# Mutating a nanobody against a glutathione transferase

The target is a mammalian glutathione transferase, or possibly one domain of it: MCLSFRIDMYTEGIIDLYELFMCVLVTPDKKDTRMALIKDRRQNYYFPVFEKVLKSHGQDYLAGNKLSRADIHLVELLYCVEEVDASLLAAFPLLQALKTKISNLPNVKTFL

The binder begins as this nanobody: EVQLVESGGGLVQAGGSLRLSCVASGIVLKYALRAWYRQPPGNERDWVATIFYKNTDYADSVKGRFTVSRDNAKNTLYLQMNSLEPEDTATYYCWDHFFDIWGQGTLVTVSS

The two are predicted to dock like this:
Amino acid sequence: MCLSFRIDMYTEGIIDLYELFMCVLVTPDKKDTRMALIKDRRQNYYFPVFEKVLKSHGQDYLAGNKLSRADIHLVELLYCVEEVDASLLAAFPLLQALKTKISNLPNVKTFL
Amino acid sequence: EVQLVESGGGLVQAGGSLRLSCVASGIVLKYALRAWYRQPPGNERDWVATIFYKNTDYADSVKGRFTVSRDNAKNTLYLQMNSLEPEDTATYYCWDHFFDIWGQGTLVTVSS
């Protein structure tokens, strides 16, 4: 299975989660946003799957040792999740490590 | 729906300064990857600057003269342009990585 196909699959899963998350974000009160995120059980499928992908290959990024668009999309979402309630990420140390690594990228031009 | 609207363009003399703004409306992700591009008259669109989380990067031609920043509370991306040169004449666009959307552009004309 080629690398680009797996990257596309991850990206589509993240986009599905983004669409649900975006519906929640139309409410400006963070408390209401947090409650909607807790009620949406799709995050309970996607975050464990991404954590398992990272654990299974033991490398830095979703697709392995290469940074891809999927990693950026995931971390963009994780910033919002963390701002609403950082405890939602407590069970996912590899996602947190990914977020930290992506947050400190010195050369963001590579994805342009 | 997410929309980007640039403003702050205009006519300025060489050596002058302008600050461009890009206001995001709709639901936007805090700390998302955003960029400024420019299209000189009769030329292709060129990358200018990128911001992701708290990291910034710049095209060599604008380093030291341009500064990209954002105000997450106002959903606004800025481009501070100092020491403007006639070669900086272009329509400036902002871009959001997450939704892959562009603003309509704002024209900057730098006269000698």
């Amino acid at each position: 299975m080629c690398l680009s196909f797996r990257i596309d699959m991850y990206t589509e899963g993240i986009i599905d989660l983004y669409e649900l998350f975006m519906c929640v974000l139309v409410t400006p009160d963070k408390k209401d946003t947090r409650m909607a995120l807790i009620k949406d059980r799709r995050q309970n499928y996607y975050f464990p799957v991404f954590e398992k992908v990272l654990k299974s290959h033991g490398q830095d990024y979703l697709a392995g040792n290469k940074l891809s668009r999927a990693d950026i999309h995931l971390v963009e979402l994780l910033y919002c999740v963390e701002e609403v309630d950082a405890s939602l990420l407590a069970a996912f140390p590899l996602l947190q490590a990914l977020k930290t690594k992506i947050s400190n990228l010195p050369n963001v031009k590579t994805f342009l | 729906e997410v929309q980007l609207v640039e403003s702050g363009g205009g006519l300025v003399q060489a050596g002058g300064s302008l600050r461009l703004s890009c206001v995001a409306s709709g639901i936007v992700l805090k700390y998302a990857l955003r960029a400024w591009y420019r299209q000189p008259p009769g030329n292709e669109r060129d990358w200018v600057a990128t911001i992701f989380y708290k990291n910034t990067d710049y095209a060599d031609s604008v380093k030291g003269r341009f500064t990209v920043s954002r105000d997450n509370a106002k959903n606004t991306l800025y481009l501070q342009m100092n020491s403007l040169e006639p070669e900086d004449t272009a329509t400036y666009y902002c871009w959001d990585h997450f939704f892959d959307i562009w603003g309509q552009g704002t024209l900057v004309t730098v006269s000698s």

The site is largely helical. It includes target residues Tyr18, Met22 and Leu25, a stretch from Ile72 to Glu83, and a segment from Ile102 into a loop ending at Leu112. Both chains are numbered sequentially, with no antibody scheme. All structures and outcomes here come from computational prediction rather than laboratory measurement. Each round is compared with the current lead, initially the starting nanobody.

## Round 1: L33E

In CDR1, Leu33 packs against target Leu112, and its backbone hydrogen-bonds to target Glu76. With L33E, predicted binding is much weaker, and no reliable pose emerges. A carboxylate probably suits neither the hydrophobic neighbour nor the acidic one.

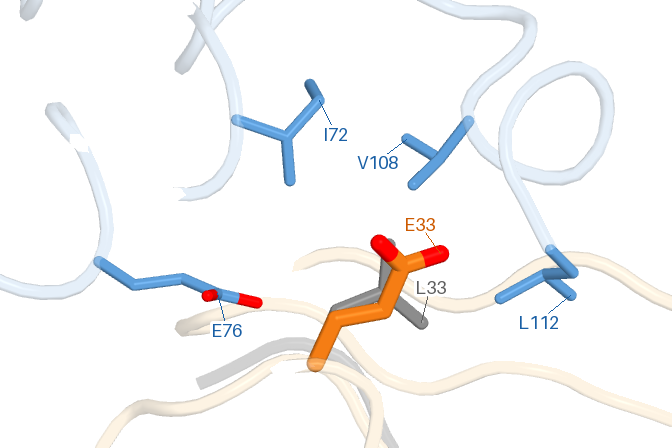
L33E near Ile72, Glu76, Val108 and Leu112, with the old side chain gray, the new one orange and target residues blue. Dashes in these pictures mark polar contacts in a single prediction; some don't hold up in repeat predictions, and the text doesn't count them.

## Round 2: L29V

L29V shortens a CDR1 side chain that touches target Glu76 and Cys80. Predicted binding is essentially unchanged, and the lead stays. Val29 has no steady contact, but binder Val28 gains target Met22 and Leu25, which may compensate.

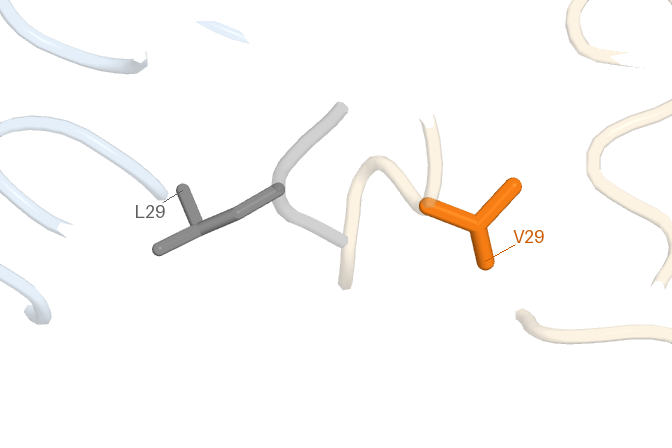
L29V, with the old binder laid onto the new pose and no target residue close enough to draw.

## Round 3: L29Y and D57R

Leu29, resting on target Glu76 and Cys80, becomes tyrosine, while CDR2's Asp57, which grazes target Asn107 and Lys109, becomes arginine. The predicted effect is strongly negative, with no dependable pose. The ring may crowd the helices, or the arginine may repel Lys109.

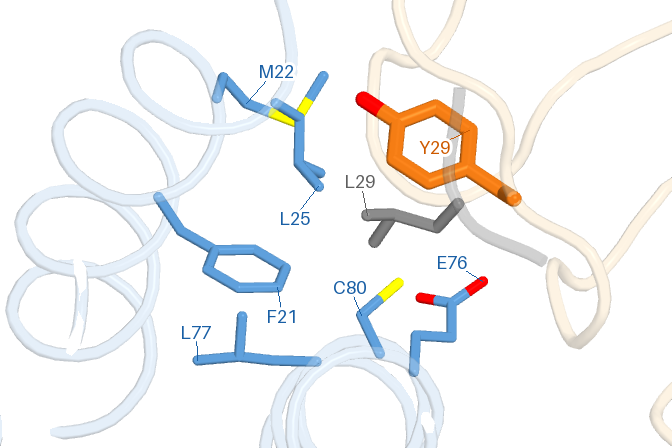
L29Y laid onto the earlier design's pose, near target Met22, Leu25, Glu76 and Cys80.

## Round 4: A32R and W95L

Ala32 in CDR1 touches target Glu76, and Trp95 in CDR3 lies against target Leu112. Together, A32R and W95L are predicted to be harmful. Arg32 packs against and hydrogen-bonds to target Tyr18, but Leu95 makes no lasting contact and binder Leu29 loses its partners. Either the added bulk or the missing indole could be responsible.

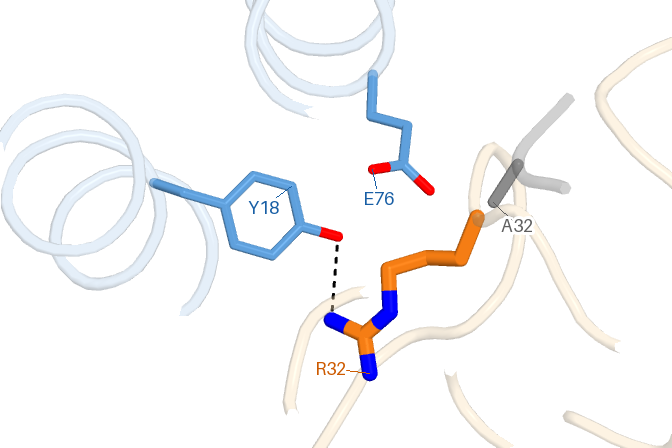
A32R beside target Tyr18 and Glu76.

## Round 5: N55V

Asn55 in CDR2 hydrogen-bonds to the backbone of target Ser103 and Leu105. N55V makes predicted binding far weaker and leaves the pose uncertain. Valine's side chain cannot form these bonds, which likely anchor CDR2 where the target helix ends.

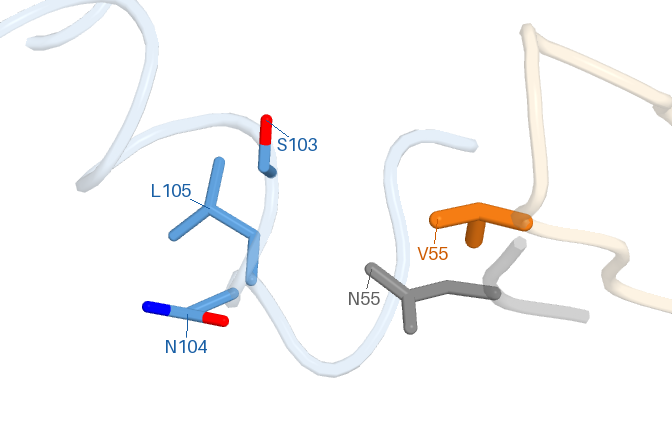
N55V beside target Ser103, Asn104 and Leu105.

## Round 6: K30R

K30R replaces a CDR1 lysine that forms a salt bridge with target Glu83. The mutation is predicted to be harmless, though without benefit, and is not kept. Arg30 still touches Glu83 but lacks the bridge, suggesting that this ion pair contributes little.

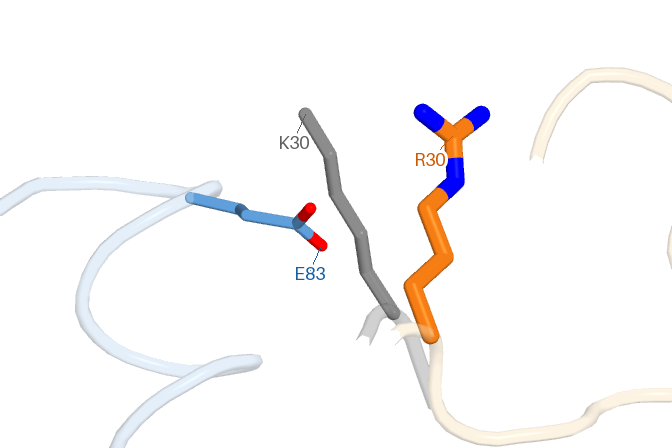
K30R beside target Glu83.

## Round 7: Y31S and D57F

Tyr31 in CDR1 packs against target Tyr79, while Asp57 skims target Asn107 and Lys109. After Y31S and D57F, predicted binding is much weaker and no convincing complex forms. Lost aromatic packing is a plausible cause, but so is a phenyl ring in place of an acid near Lys109.

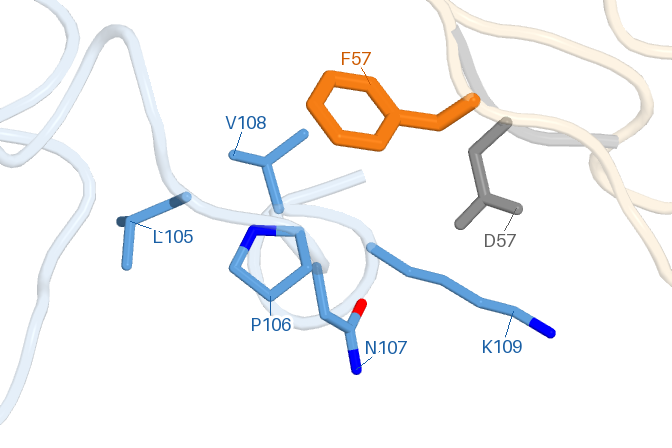
D57F beside the target loop from Leu105 to Lys109.

## Round 8: I27M and Y53H

Ile27 in CDR1 contacts target Met22 and Leu25, and Tyr53 in CDR2 contacts target Tyr79 and Ser103. The predicted effect of I27M with Y53H is neutral, so the lead stands. Met27 keeps only Met22, whereas His53 retains both partners and adds a hydrogen bond to Tyr79. Gains and losses may cancel.

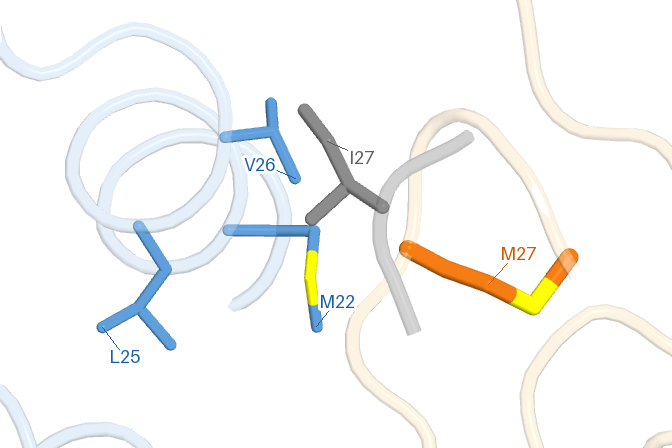
I27M near target Met22, Leu25 and Val26.

## Round 9: A32S and F99Y

A32S alters the alanine against target Glu76, and F99Y alters a CDR3 residue with no steady target contact. Predicted binding is weaker. Tyr99 reaches target Tyr18, but Ser32 only brushes Glu76, and CDR2 loses packing on target Ser103 and Val108. Those losses may outweigh the new contact.

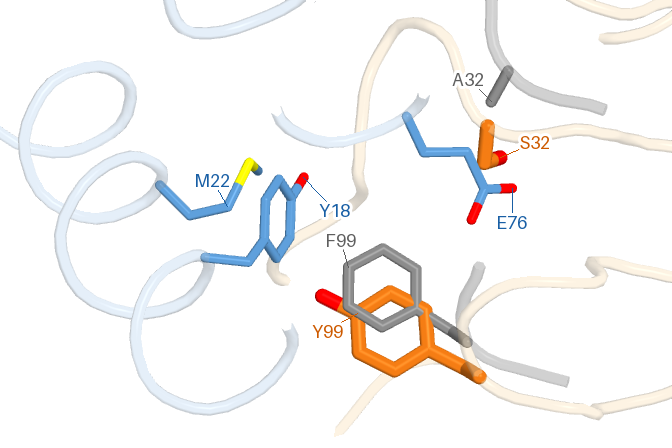
F99Y and A32S with target Tyr18, Met22 and Glu76.

## Round 10: F99L and D100W

Neither Phe99 nor Asp100 in CDR3 consistently touches the target. Changing them through F99L and D100W has a negative predicted effect. Leu99 meets target Tyr18, Trp100 finds no partner, and binder Ala32 loses target Glu76. These contacts do not clearly explain the decline.

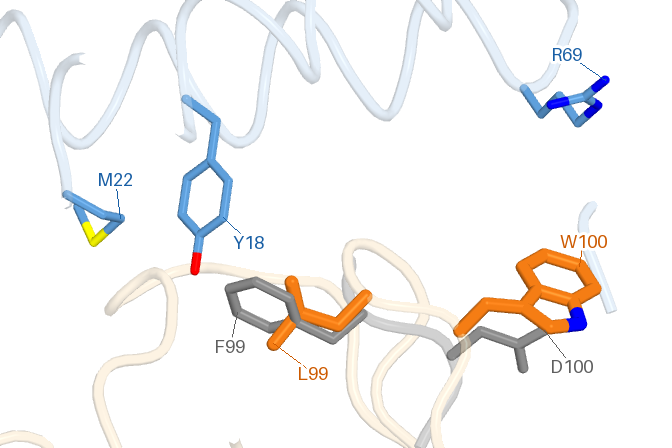
F99L and D100W with target Tyr18, Met22 and Arg69.

## Round 11: F98G

F98G removes a CDR3 ring that packs against target Tyr18 and Glu76. Predicted binding is stronger, and this variant becomes the current lead. Gly98 touches the target only lightly, and the pose shifts. Binder Val28 gains target Met22 and Leu25, and binder Phe52 gains target Val75, while Leu29 and Lys30 of CDR1 lose packing contacts. The ring may have kept the nanobody from seating well.

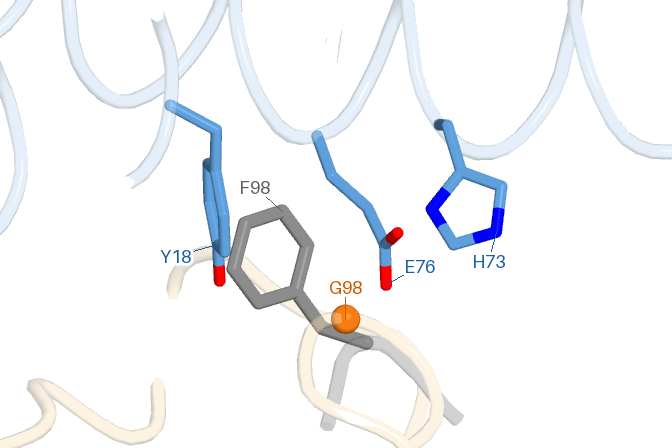
F98G beside target Tyr18, His73 and Glu76.

## Round 12: A32S and Y53H

In the current lead, Ala32 grazes target Tyr18 and Glu76, and Tyr53 packs against target Tyr79. A32S with Y53H is predicted to be helpful, and both are carried forward. Ser32 remains a light contact, His53 adds a hydrogen bond to Tyr79, and the backbone of binder Gly98 now bonds to Glu76. These bonds may explain the gain, although neither mutation is isolated. Both appeared earlier without a net benefit, so the new pose or their pairing may matter.

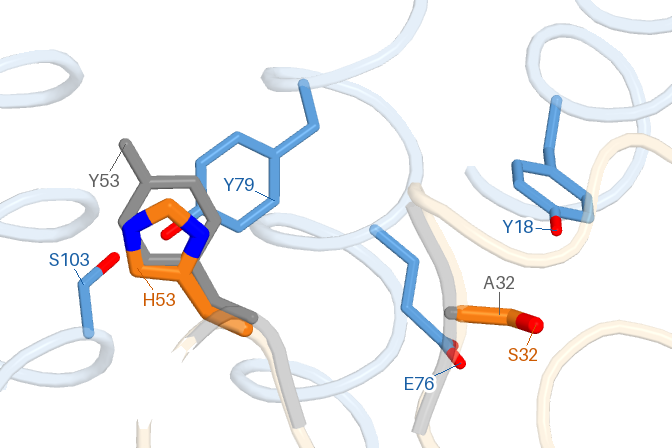
Y53H and A32S with target Tyr18, Glu76, Tyr79 and Ser103.

## Round 13: I27L and G98R

Ile27 rests on target Met22, and Gly98 makes its backbone bond to target Glu76. With I27L and G98R, the predicted effect is strongly negative, and no trustworthy pose remains. Renewed bulk at position 98 is the likelier cause, although the leucine cannot be excluded.

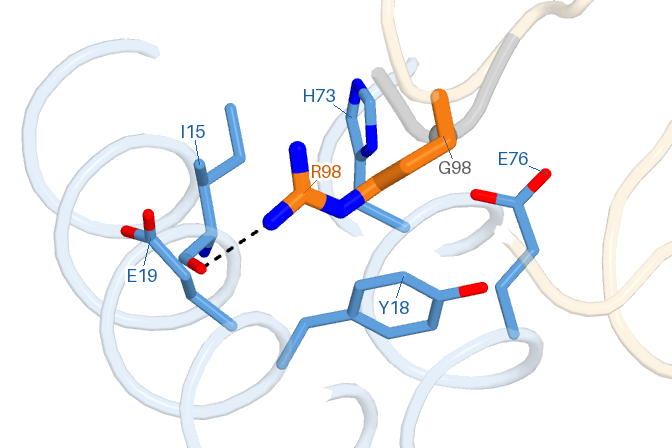
G98R among target Ile15, Tyr18, Glu19, His73 and Glu76.

## Round 14: G98N

G98N alone changes the glycine whose backbone bonds to target Glu76. Predicted binding is weaker. Asn98 packs against target Tyr18 and Glu76 and hydrogen-bonds to His73 and Glu76, yet binder Phe99 loses target Met22. As with phenylalanine, a side chain here seems to cost more in fit than its contacts repay.

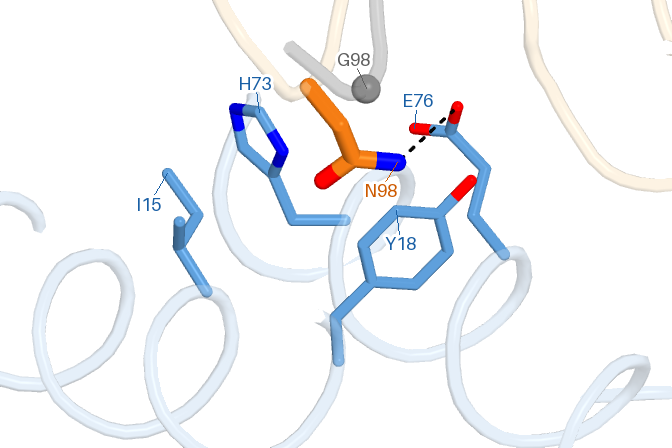
G98N among target Ile15, Tyr18, His73 and Glu76.

## Round 15: S32T and F52Y

Ser32 lightly touches target Tyr18 and Glu76, while CDR2's Phe52 packs against target Ile72, Val75, Glu76 and Tyr79. S32T with F52Y is predicted to be harmful. Thr32 presses on Glu76, Tyr52 moves to target Ile102 and Val108, and binder Gly98 loses its backbone bond. Either small addition may disturb a close fit.

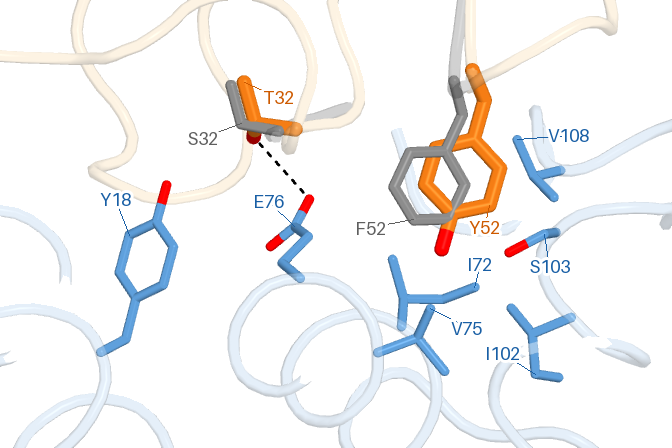
F52Y and S32T with target residues including Ile72, Val75, Glu76, Ile102 and Val108.

## Round 16: T50R and F52V

In CDR2, Thr50 touches target Val108, and Phe52 occupies the patch between target Ile72 and Tyr79. T50R and F52V leave predicted binding far weaker, without a credible pose. Valine probably underfills the patch, and arginine may be unwelcome near target Val108 and Lys109.

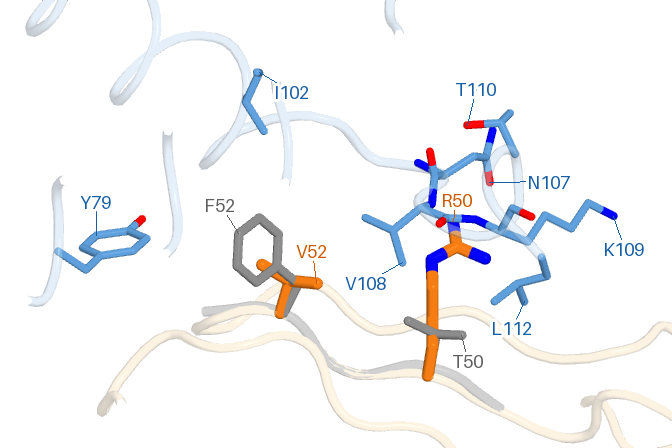
F52V and T50R laid onto the earlier design's pose, near target Tyr79, Ile102, Val108 and Lys109.

## What the target wants from a binder

The best design, from round 12, carries A32S, Y53H and F98G: EVQLVESGGGLVQAGGSLRLSCVASGIVLKYSLRAWYRQPPGNERDWVATIFHKNTDYADSVKGRFTVSRDNAKNTLYLQMNSLEPEDTATYYCWDHGFDIWGQGTLVTVSS

Its predicted binding is much stronger than that of the starting nanobody, and its modelled interface is moderately confident.

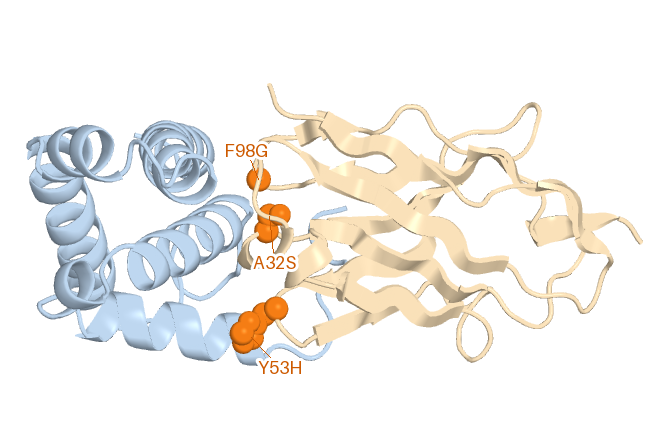
The final complex, with the target pale blue, the binder pale orange and the mutated side chains as orange spheres.

The predictions favor hydrogen bonds to target Glu76, supplied by binder His97 and the backbones of Leu33 and Gly98. Single mutations give the firmest guidance: glycine at binder position 98, hydrophobic leucine rather than an acid at 33, and an asparagine at 55 to bond with the target backbone. Positions 29 and 30 tolerate conservative changes.

Paired mutations suggest, less certainly, keeping Tyr31 and Phe52 against the Tyr79 helix, Trp95 against target Leu112, and Thr50 and Asp57 beside the target loop. They also favor small Ser32 together with hydrogen-bonding His53. Binder Ile27, Val28 and Phe99 complete the interface with hydrophobic packing on target Met22.

The main things to avoid appear to be bulk at positions 32 and 98, negative charge at 33, and loss of the amide at 55. In these predictions, room to seat the loops can count for more than extra contacts.